Student: How can a binder cover exposed aromatic rings while also satisfying the acidic, amide and backbone groups beside them? That is the problem at this site on a DUF7674 domain-containing protein from Vibrionales.

The target is: MFFEEKMKISPSEVLPAFVDIYPDYREHFIKEADYWIDEKGAISVHSLFSIFSSLVVERFLLGEYEKSEELFGFIDLAIKVGDKEVSNAACTCFVENLVNIASTKTDFELSHFWSLLGPLATEFADNYMAENF

The starting minibinder, our first template, is: PSLRDKLRAVEELQAKIAAGAITLEQIKERAEEILRMAREGGNEELAEIAEKIVEKIEENKGPPQHATNIAVLGLNIGARLLEEAIRNQ

Backbone model:
């Protein structure tokens, strides 16, 4: 993990990390800039993680699982050492979003990703499901 | 309210959340309506779900996303319970 033992991960580091894992996502984020950056240049990390989660779901539905360790390693890193905003977005806009998508009537199921979660994301997802319903 | 009335209320709220045009307070108001419908119709499981959604929204002190996600999860479970109940009529 090239982010290990860094200070906190800041909002500006999130998109570069996503693109380092999946370079083909650069074009997706450029096309959807209106959703994650405002006219003043402020970044919505919640929107970044939400878009990323949707792209990852799409990739897994196509059977494309390469770099899953790097992906979920980054999610755990963001939870552990992200600043407050980054850590919250990784939990709510990525982990919870994957669980919620799998709870709908879609082709995406828990089995598509559950075994790939890192230990922090797993603990969070377990608590999310057990504590609420 | 019929099982289909309750399912319609759940599905309408799911759609408004997905469209992004609804506030956390508006989600609570609609969950309270679903709670009332569930209690009136004697659907204890749906009532517990709606009650939990209201509770989590009222407890929310940070960004709205977590409480919104809990609502979505609950509505998804509620819809599946109602669909099953309708099939078993």
């Amino acid at each position: 993990m090239f982010f290990e033992e860094k200070m906190k991960i800041s909002p500006s580091e999130v998109l570069p990390a996503f693109v380092d894992i999946y370079p083909d996502y650069r074009e997706h984020f450029i096309k959807e800039a209106d959703y994650w950056i405002d006219e003043k240049g402020a970044i919505s990390v919640h929107s970044l993680f939400s878009i990323f989660s949707s792209l990852v779901v799409e990739r897994f539905l196509l059977g494309e699982y390469e770099k899953s360790e790097e992906l979920f390693g980054f999610i755990d890193l963001a939870i552990k050492v992200g600043d407050k905003e980054v850590s919250n977005a990784a939990c709510t806009c990525f982990v919870e979003n994957l669980v919620n998508i799998a709870s709908t009537k879609t082709d995406f199921e828990l089995s598509h990703f559950w075994s790939l979660l890192g230990p922090l994301a797993t603990e969070f997802a377990d608590n999310y499901m057990a504590e609420n319903f | 309210p019929s099982l289909r009335d309750k399912l319609r209320a759940v599905e309408e709220l799911q759609a408004k959340i997905a469209a992004g045009a609804i506030t956390l307070e508006q989600i609570k108001e609609r969950a309270e309506e679903i709670l009332r419908m569930a209690r009136e119709g004697g659907n204890e499981e749906l009532a517990e779900i709606a009650e939990k959604i209201v509770e989590k929204i009222e407890e929310n002190k940070g960004p709205p996303q977590h409480a919104t996600n809990i609502a979505v999860l609950g509505l998804n479970i509620g819809a599946r319970l109602l669909e099953e109940a309708i099939r078993n009529q």

Tutor: The structures and binding effects here all come from computation, with no experiment behind them. Binder helix 4 lies along target residues including Thr92, Glu96, Asn100, Ser103 and Tyr128, and helices 3 and 4 both meet the target's last residue, Phe133. Each round is compared with the template, the best design so far.

Student: Binder Gly74, in helix 4, only grazes target Phe133. What does Gly74Asn do?

Tutor: It gives a far poorer predicted binder, with no reliable placement on the target. Glycine has no side chain, so there may be little room for one here.

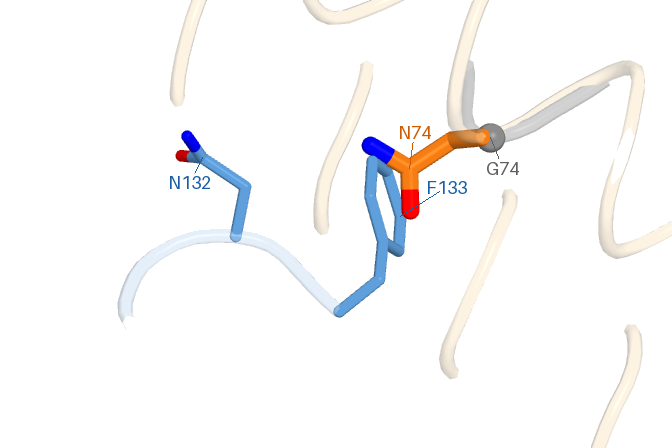
Gly74Asn overlaid on the template pose near target Asn132 and Phe133, with the old residue gray, the new one orange and the target's residues blue. Dashes in these pictures mark polar contacts in a single prediction; the discussion ignores those that don't recur across predictions.

Student: And Gly74Pro, at the same spot beside Phe133?

Tutor: That is computed to be strongly unfavorable, and no clear binding mode emerges. Crowding could again be responsible, and proline also lacks the backbone NH that a helix uses for hydrogen bonding.

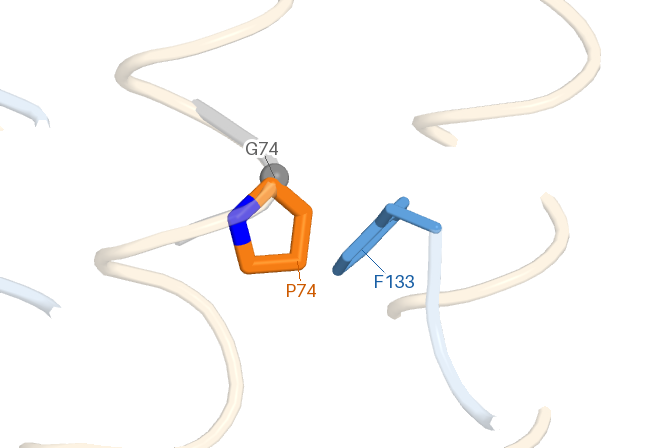
Gly74Pro overlaid on the template pose beside target Phe133.

Student: Binder Ile49, in helix 3, rests against target Phe133. How does Ile49Ala fare?

Tutor: The variant is a much poorer predicted binder, and its position is uncertain. Alanine's methyl group is probably too short to cover the ring as isoleucine does.

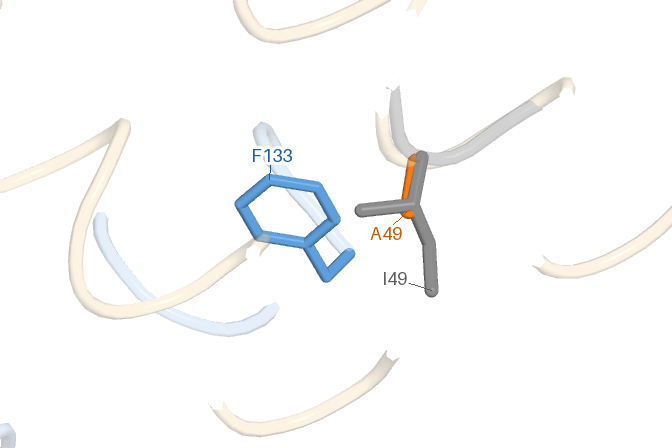
Ile49Ala superimposed on the template pose, with target Phe133.

Student: Also in helix 3, Lys52 leans on target Phe133 and Lys56 brushes target Asn132. What about Lys52Ile with Lys56Pro?

Tutor: Together they are computed to be highly unfavorable, leaving no dependable complex. Proline may distort the helix, but this round cannot separate the two replacements.

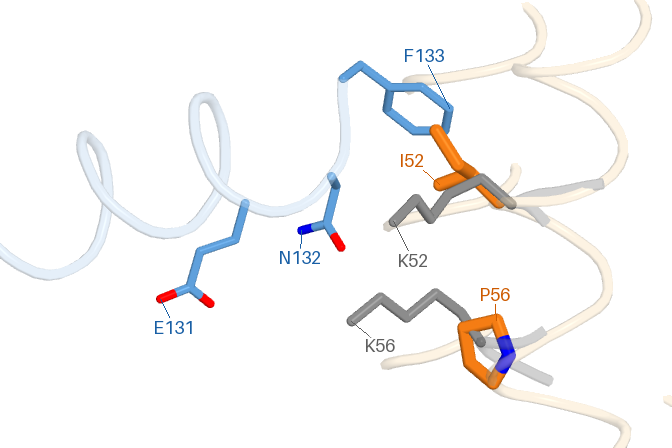
Lys52Ile and Lys56Pro overlaid on the template pose near target Glu131, Asn132 and Phe133.

Student: Binder Leu73, in helix 4, sits against target Tyr128 and Phe133. What happens with Leu73Asp?

Tutor: Predicted binding is far poorer, with no convincing docked arrangement. A carboxylate is costly to take out of water, and these rings probably offer little compensation.

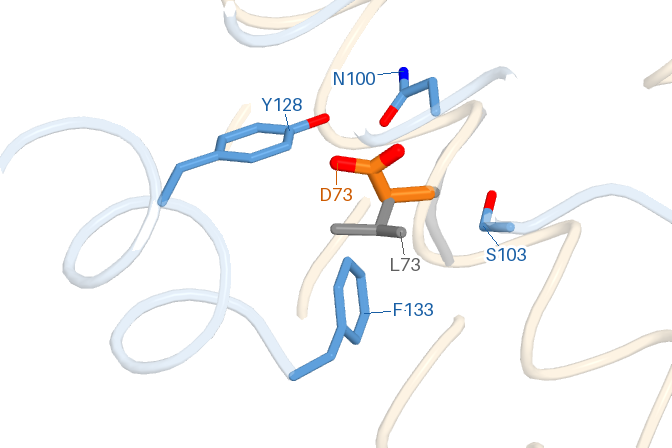
Leu73Asp overlaid on the template pose among target Asn100, Ser103, Tyr128 and Phe133.

Student: Binder Asn69, in helix 4, hydrogen-bonds to the target's Thr92 backbone and to Glu96, which it also lies against. Its own backbone bonds to target Asn100 and Tyr128. What does Asn69Met do?

Tutor: This replacement is computed to be very unfavorable, and the binder cannot be placed reliably. Methionine lacks the amide, so it presumably cannot maintain the side-chain hydrogen bonds.

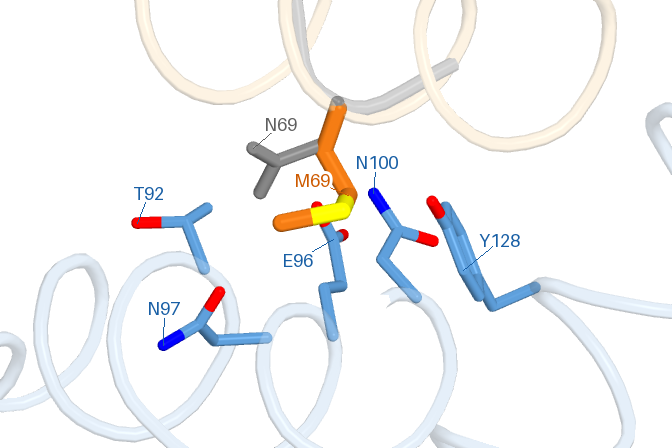
Asn69Met superimposed on the template pose near target Thr92, Glu96, Asn100 and Tyr128.

Student: Binder Pro63, in the loop before helix 4, makes glancing contact with target Asn88. How about Pro63Gln?

Tutor: That is a better predicted binder, and it becomes the template. Gln63 still only grazes Asn88, and the new contacts appear in helix 3: binder Ile53 meets target Phe133, while Lys56 lies against target Asn132 and hydrogen-bonds to the Glu131 backbone. Releasing proline's constraint on the loop may let that helix settle more snugly.

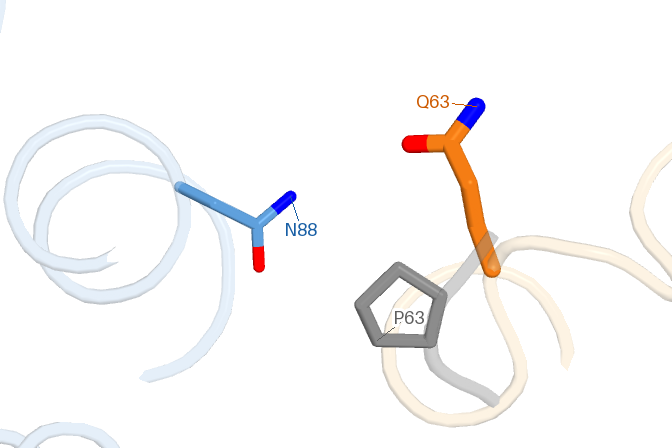
Pro63Gln beside target Asn88.

Student: Binder Ile70, in helix 4, contacts target Asn132 and Phe133. What follows from Ile70Pro?

Tutor: A much poorer predicted binder, without a well-defined pose. Proline likely both disturbs the helix and removes some of the hydrocarbon covering those residues.

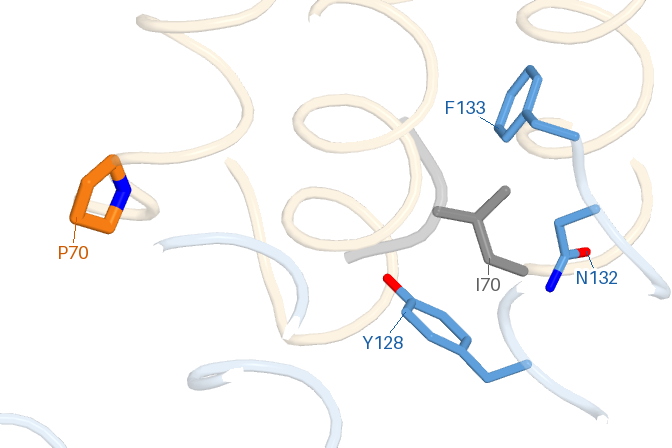
Ile70Pro overlaid on the template pose near target Tyr128, Asn132 and Phe133.

Student: Further along that helix, Asn76 hydrogen-bonds to the target's Asn100 backbone and to Ser103, which it also rests on. What about Asn76Trp?

Tutor: It is computed to be strongly unfavorable, and no trustworthy arrangement results. The bulky indole probably cannot fit where the small amide sits or reproduce its bonds.

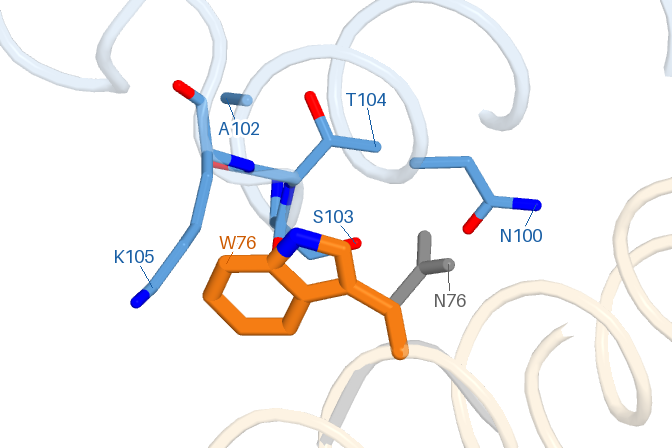
Asn76Trp overlaid on the template pose near target Asn100, Ser103, Thr104 and Lys105.

Student: Binder Lys56 now hydrogen-bonds to the target's Glu131 backbone and to Asn132, and lies against the latter. How does Lys56Phe do?

Tutor: It makes a far poorer predicted binder, whose contacts are too uncertain to read. A phenyl ring cannot donate lysine's hydrogen bonds, which may matter at this polar edge.

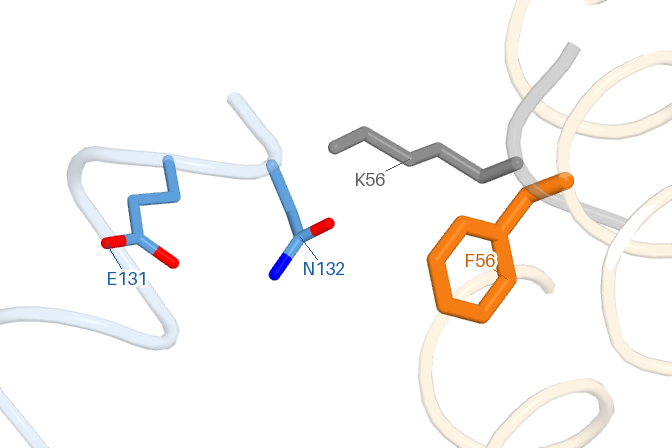
Lys56Phe with target Glu131 and Asn132.

Student: Binder Gln65, early in helix 4, touches target Cys93. What does Gln65Glu change?

Tutor: Though similar in shape, glutamate is computed to be highly unfavorable, with no settled pose. Its charge may be costly to bury, or may be repelled by target Glu96.

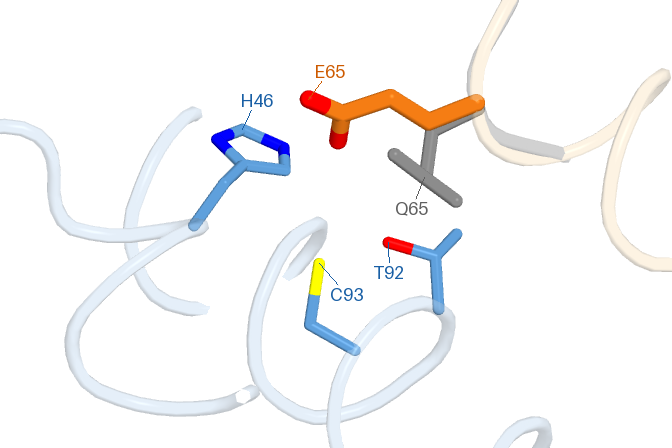
Gln65Glu superimposed on the template pose near target His46, Thr92 and Cys93.

Student: Back at binder Asn69, with its bonds to target Thr92 and Glu96, what about Asn69Asp?

Tutor: The result is a far poorer predicted binder. It adopts a different pose, in which Asp69 has no consistent target contact. Aspartate keeps the size but loses the amide's donor group, so it probably suits neither a backbone carbonyl nor the negative Glu96.

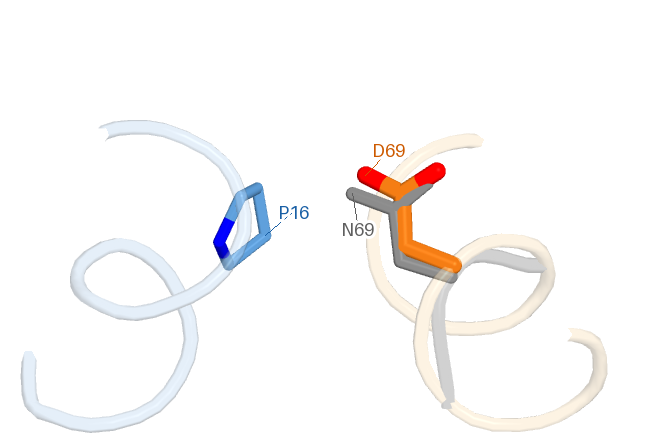
Asn69Asp with target Pro16, the old binder laid onto the new pose.

Student: And Leu73Glu, where the binder's leucine meets target Tyr128 and Phe133?

Tutor: This is computed to be very unfavorable. Glu73 still touches Phe133 and hydrogen-bonds to target Ser103, but the Tyr128 contact goes. Elsewhere, binder His66 gains packing against target Glu96, and Lys56 loses its bond to the target's Glu131 backbone. As with aspartate, charge beside the rings seems costly, and a new hydrogen bond apparently cannot repay it.

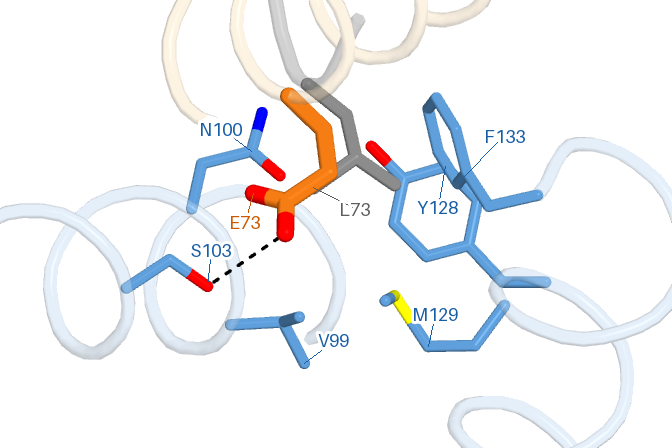
Leu73Glu among target Val99, Ser103, Tyr128, Met129 and Phe133.

Student: Suppose that same leucine undergoes Leu73Tyr, together with Gly78Ala at a helix 4 position with no regular target contact?

Tutor: Predicted binding is about the same, so the template stays. Tyr73 keeps target Tyr128 and Phe133 and also reaches Val99, Ser103, Met129 and Asn132, while Ala78 makes no lasting contact. Position 73 seems to have room for an uncharged ring, but wider contact brings no net gain, and either replacement could mask the other's effect.

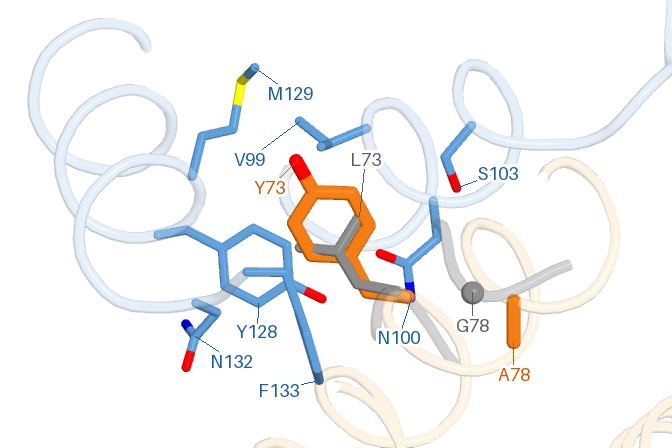
Leu73Tyr and Gly78Ala with target Val99, Ser103, Tyr128, Met129, Asn132 and Phe133.

Student: What does Asn69Tyr do in place of the binder amide that bonds to target Thr92 and Glu96?

Tutor: It yields a much poorer predicted binder with no reliable orientation. Tyrosine can donate a hydrogen bond, but its hydroxyl likely sits too far out to stand in for the compact amide.

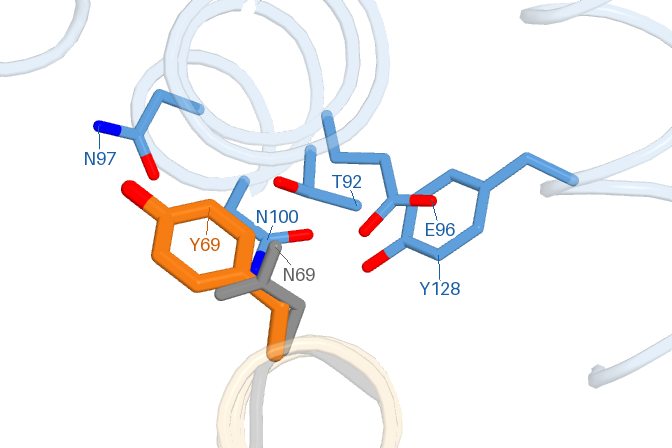
Asn69Tyr overlaid on the template pose near target Thr92, Glu96, Asn100 and Tyr128.

Student: Binder Lys16, in helix 1, has no persistent target contact, while Lys52 rests on target Phe133. How do Lys16Ala and Lys52Gln fare together?

Tutor: The pair is computed to be favorable, and both enter the template. Gln52 stays against Phe133 and adds a hydrogen bond to its backbone, while Ala16 remains off the interface. Binder Gln65 regains contact with target Thr92, and Lys56 loses its packing against target Asn132 but keeps the hydrogen bond. Gln52's new bond is a plausible explanation, though neither replacement is tested alone.

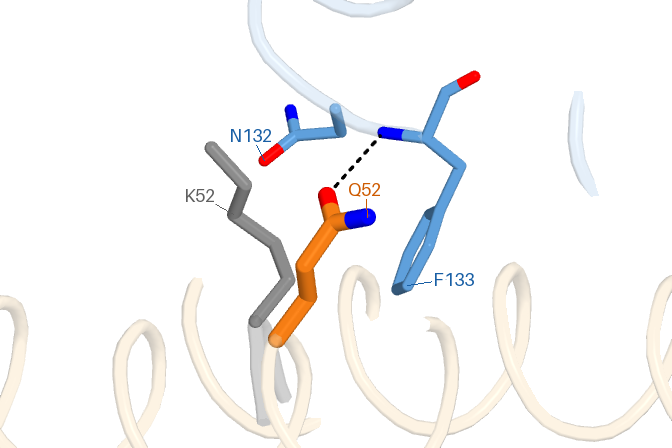
Lys52Gln beside target Asn132 and Phe133.

Student: Binder Asn69 still bonds to target Thr92 and Glu96, and Glu83, also in helix 4, lies against target Lys105 in a salt bridge. What about Asn69Leu with Glu83Pro?

Tutor: That combination is a far poorer predicted binder, with no credible pose. Leucine cannot make the amide's bonds, while proline removes the charge and may bend the helix. Either or both could be responsible.

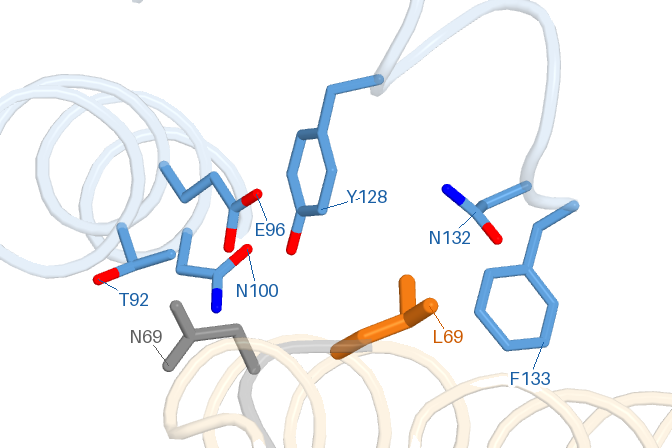
Asn69Leu overlaid on the template pose near target Thr92, Glu96, Asn100 and Tyr128.

Student: Which design comes out best overall?

Tutor: The one carrying Lys16Ala, Lys52Gln and Pro63Gln. It is a far better predicted binder than the start, and its interface is modelled with confidence.

Its sequence is: PSLRDKLRAVEELQAAIAAGAITLEQIKERAEEILRMAREGGNEELAEIAEQIVEKIEENKGQPQHATNIAVLGLNIGARLLEEAIRNQ

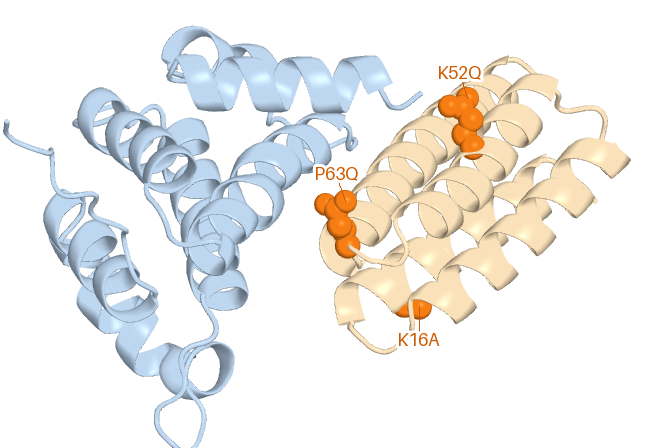
The whole final complex, with the target pale blue, the binder pale orange and the side chains that differ from the start as orange spheres.

Student: So what does this target want from a binder?

Tutor: The predictions favor a hydrophobic cradle for target Phe133, formed by binder Ile49, Ile53, Ile70, Leu73 and Ile77, with Leu73 also covering Tyr128. Tyrosine appears tolerable at 73, at least alongside Ala78.

Beside that cradle, they favor small amides: binder Asn69 for the target's Thr92 backbone and Glu96, and Asn76 for its Asn100 backbone and Ser103. Neutral Gln65 lies against target Thr92 and Cys93. Binder His66 and Val72 meet target Glu96 and Asn100 respectively, though neither is varied. At the edges, the preferred design uses polar side chains, with Gln52 bonding to target Phe133, Lys56 to Glu131 and Asn132, and Glu83 pairing with Lys105. In the binder's loop, glutamine is favored over proline at 63.

The predictions argue against acidic side chains at binder positions 65, 69 and 73, shrinking Ile49, enlarging Gly74, trading the hydrogen-bond donors at 56, 69 and 76 for greasy or bulky groups, and putting proline within the contacting helices.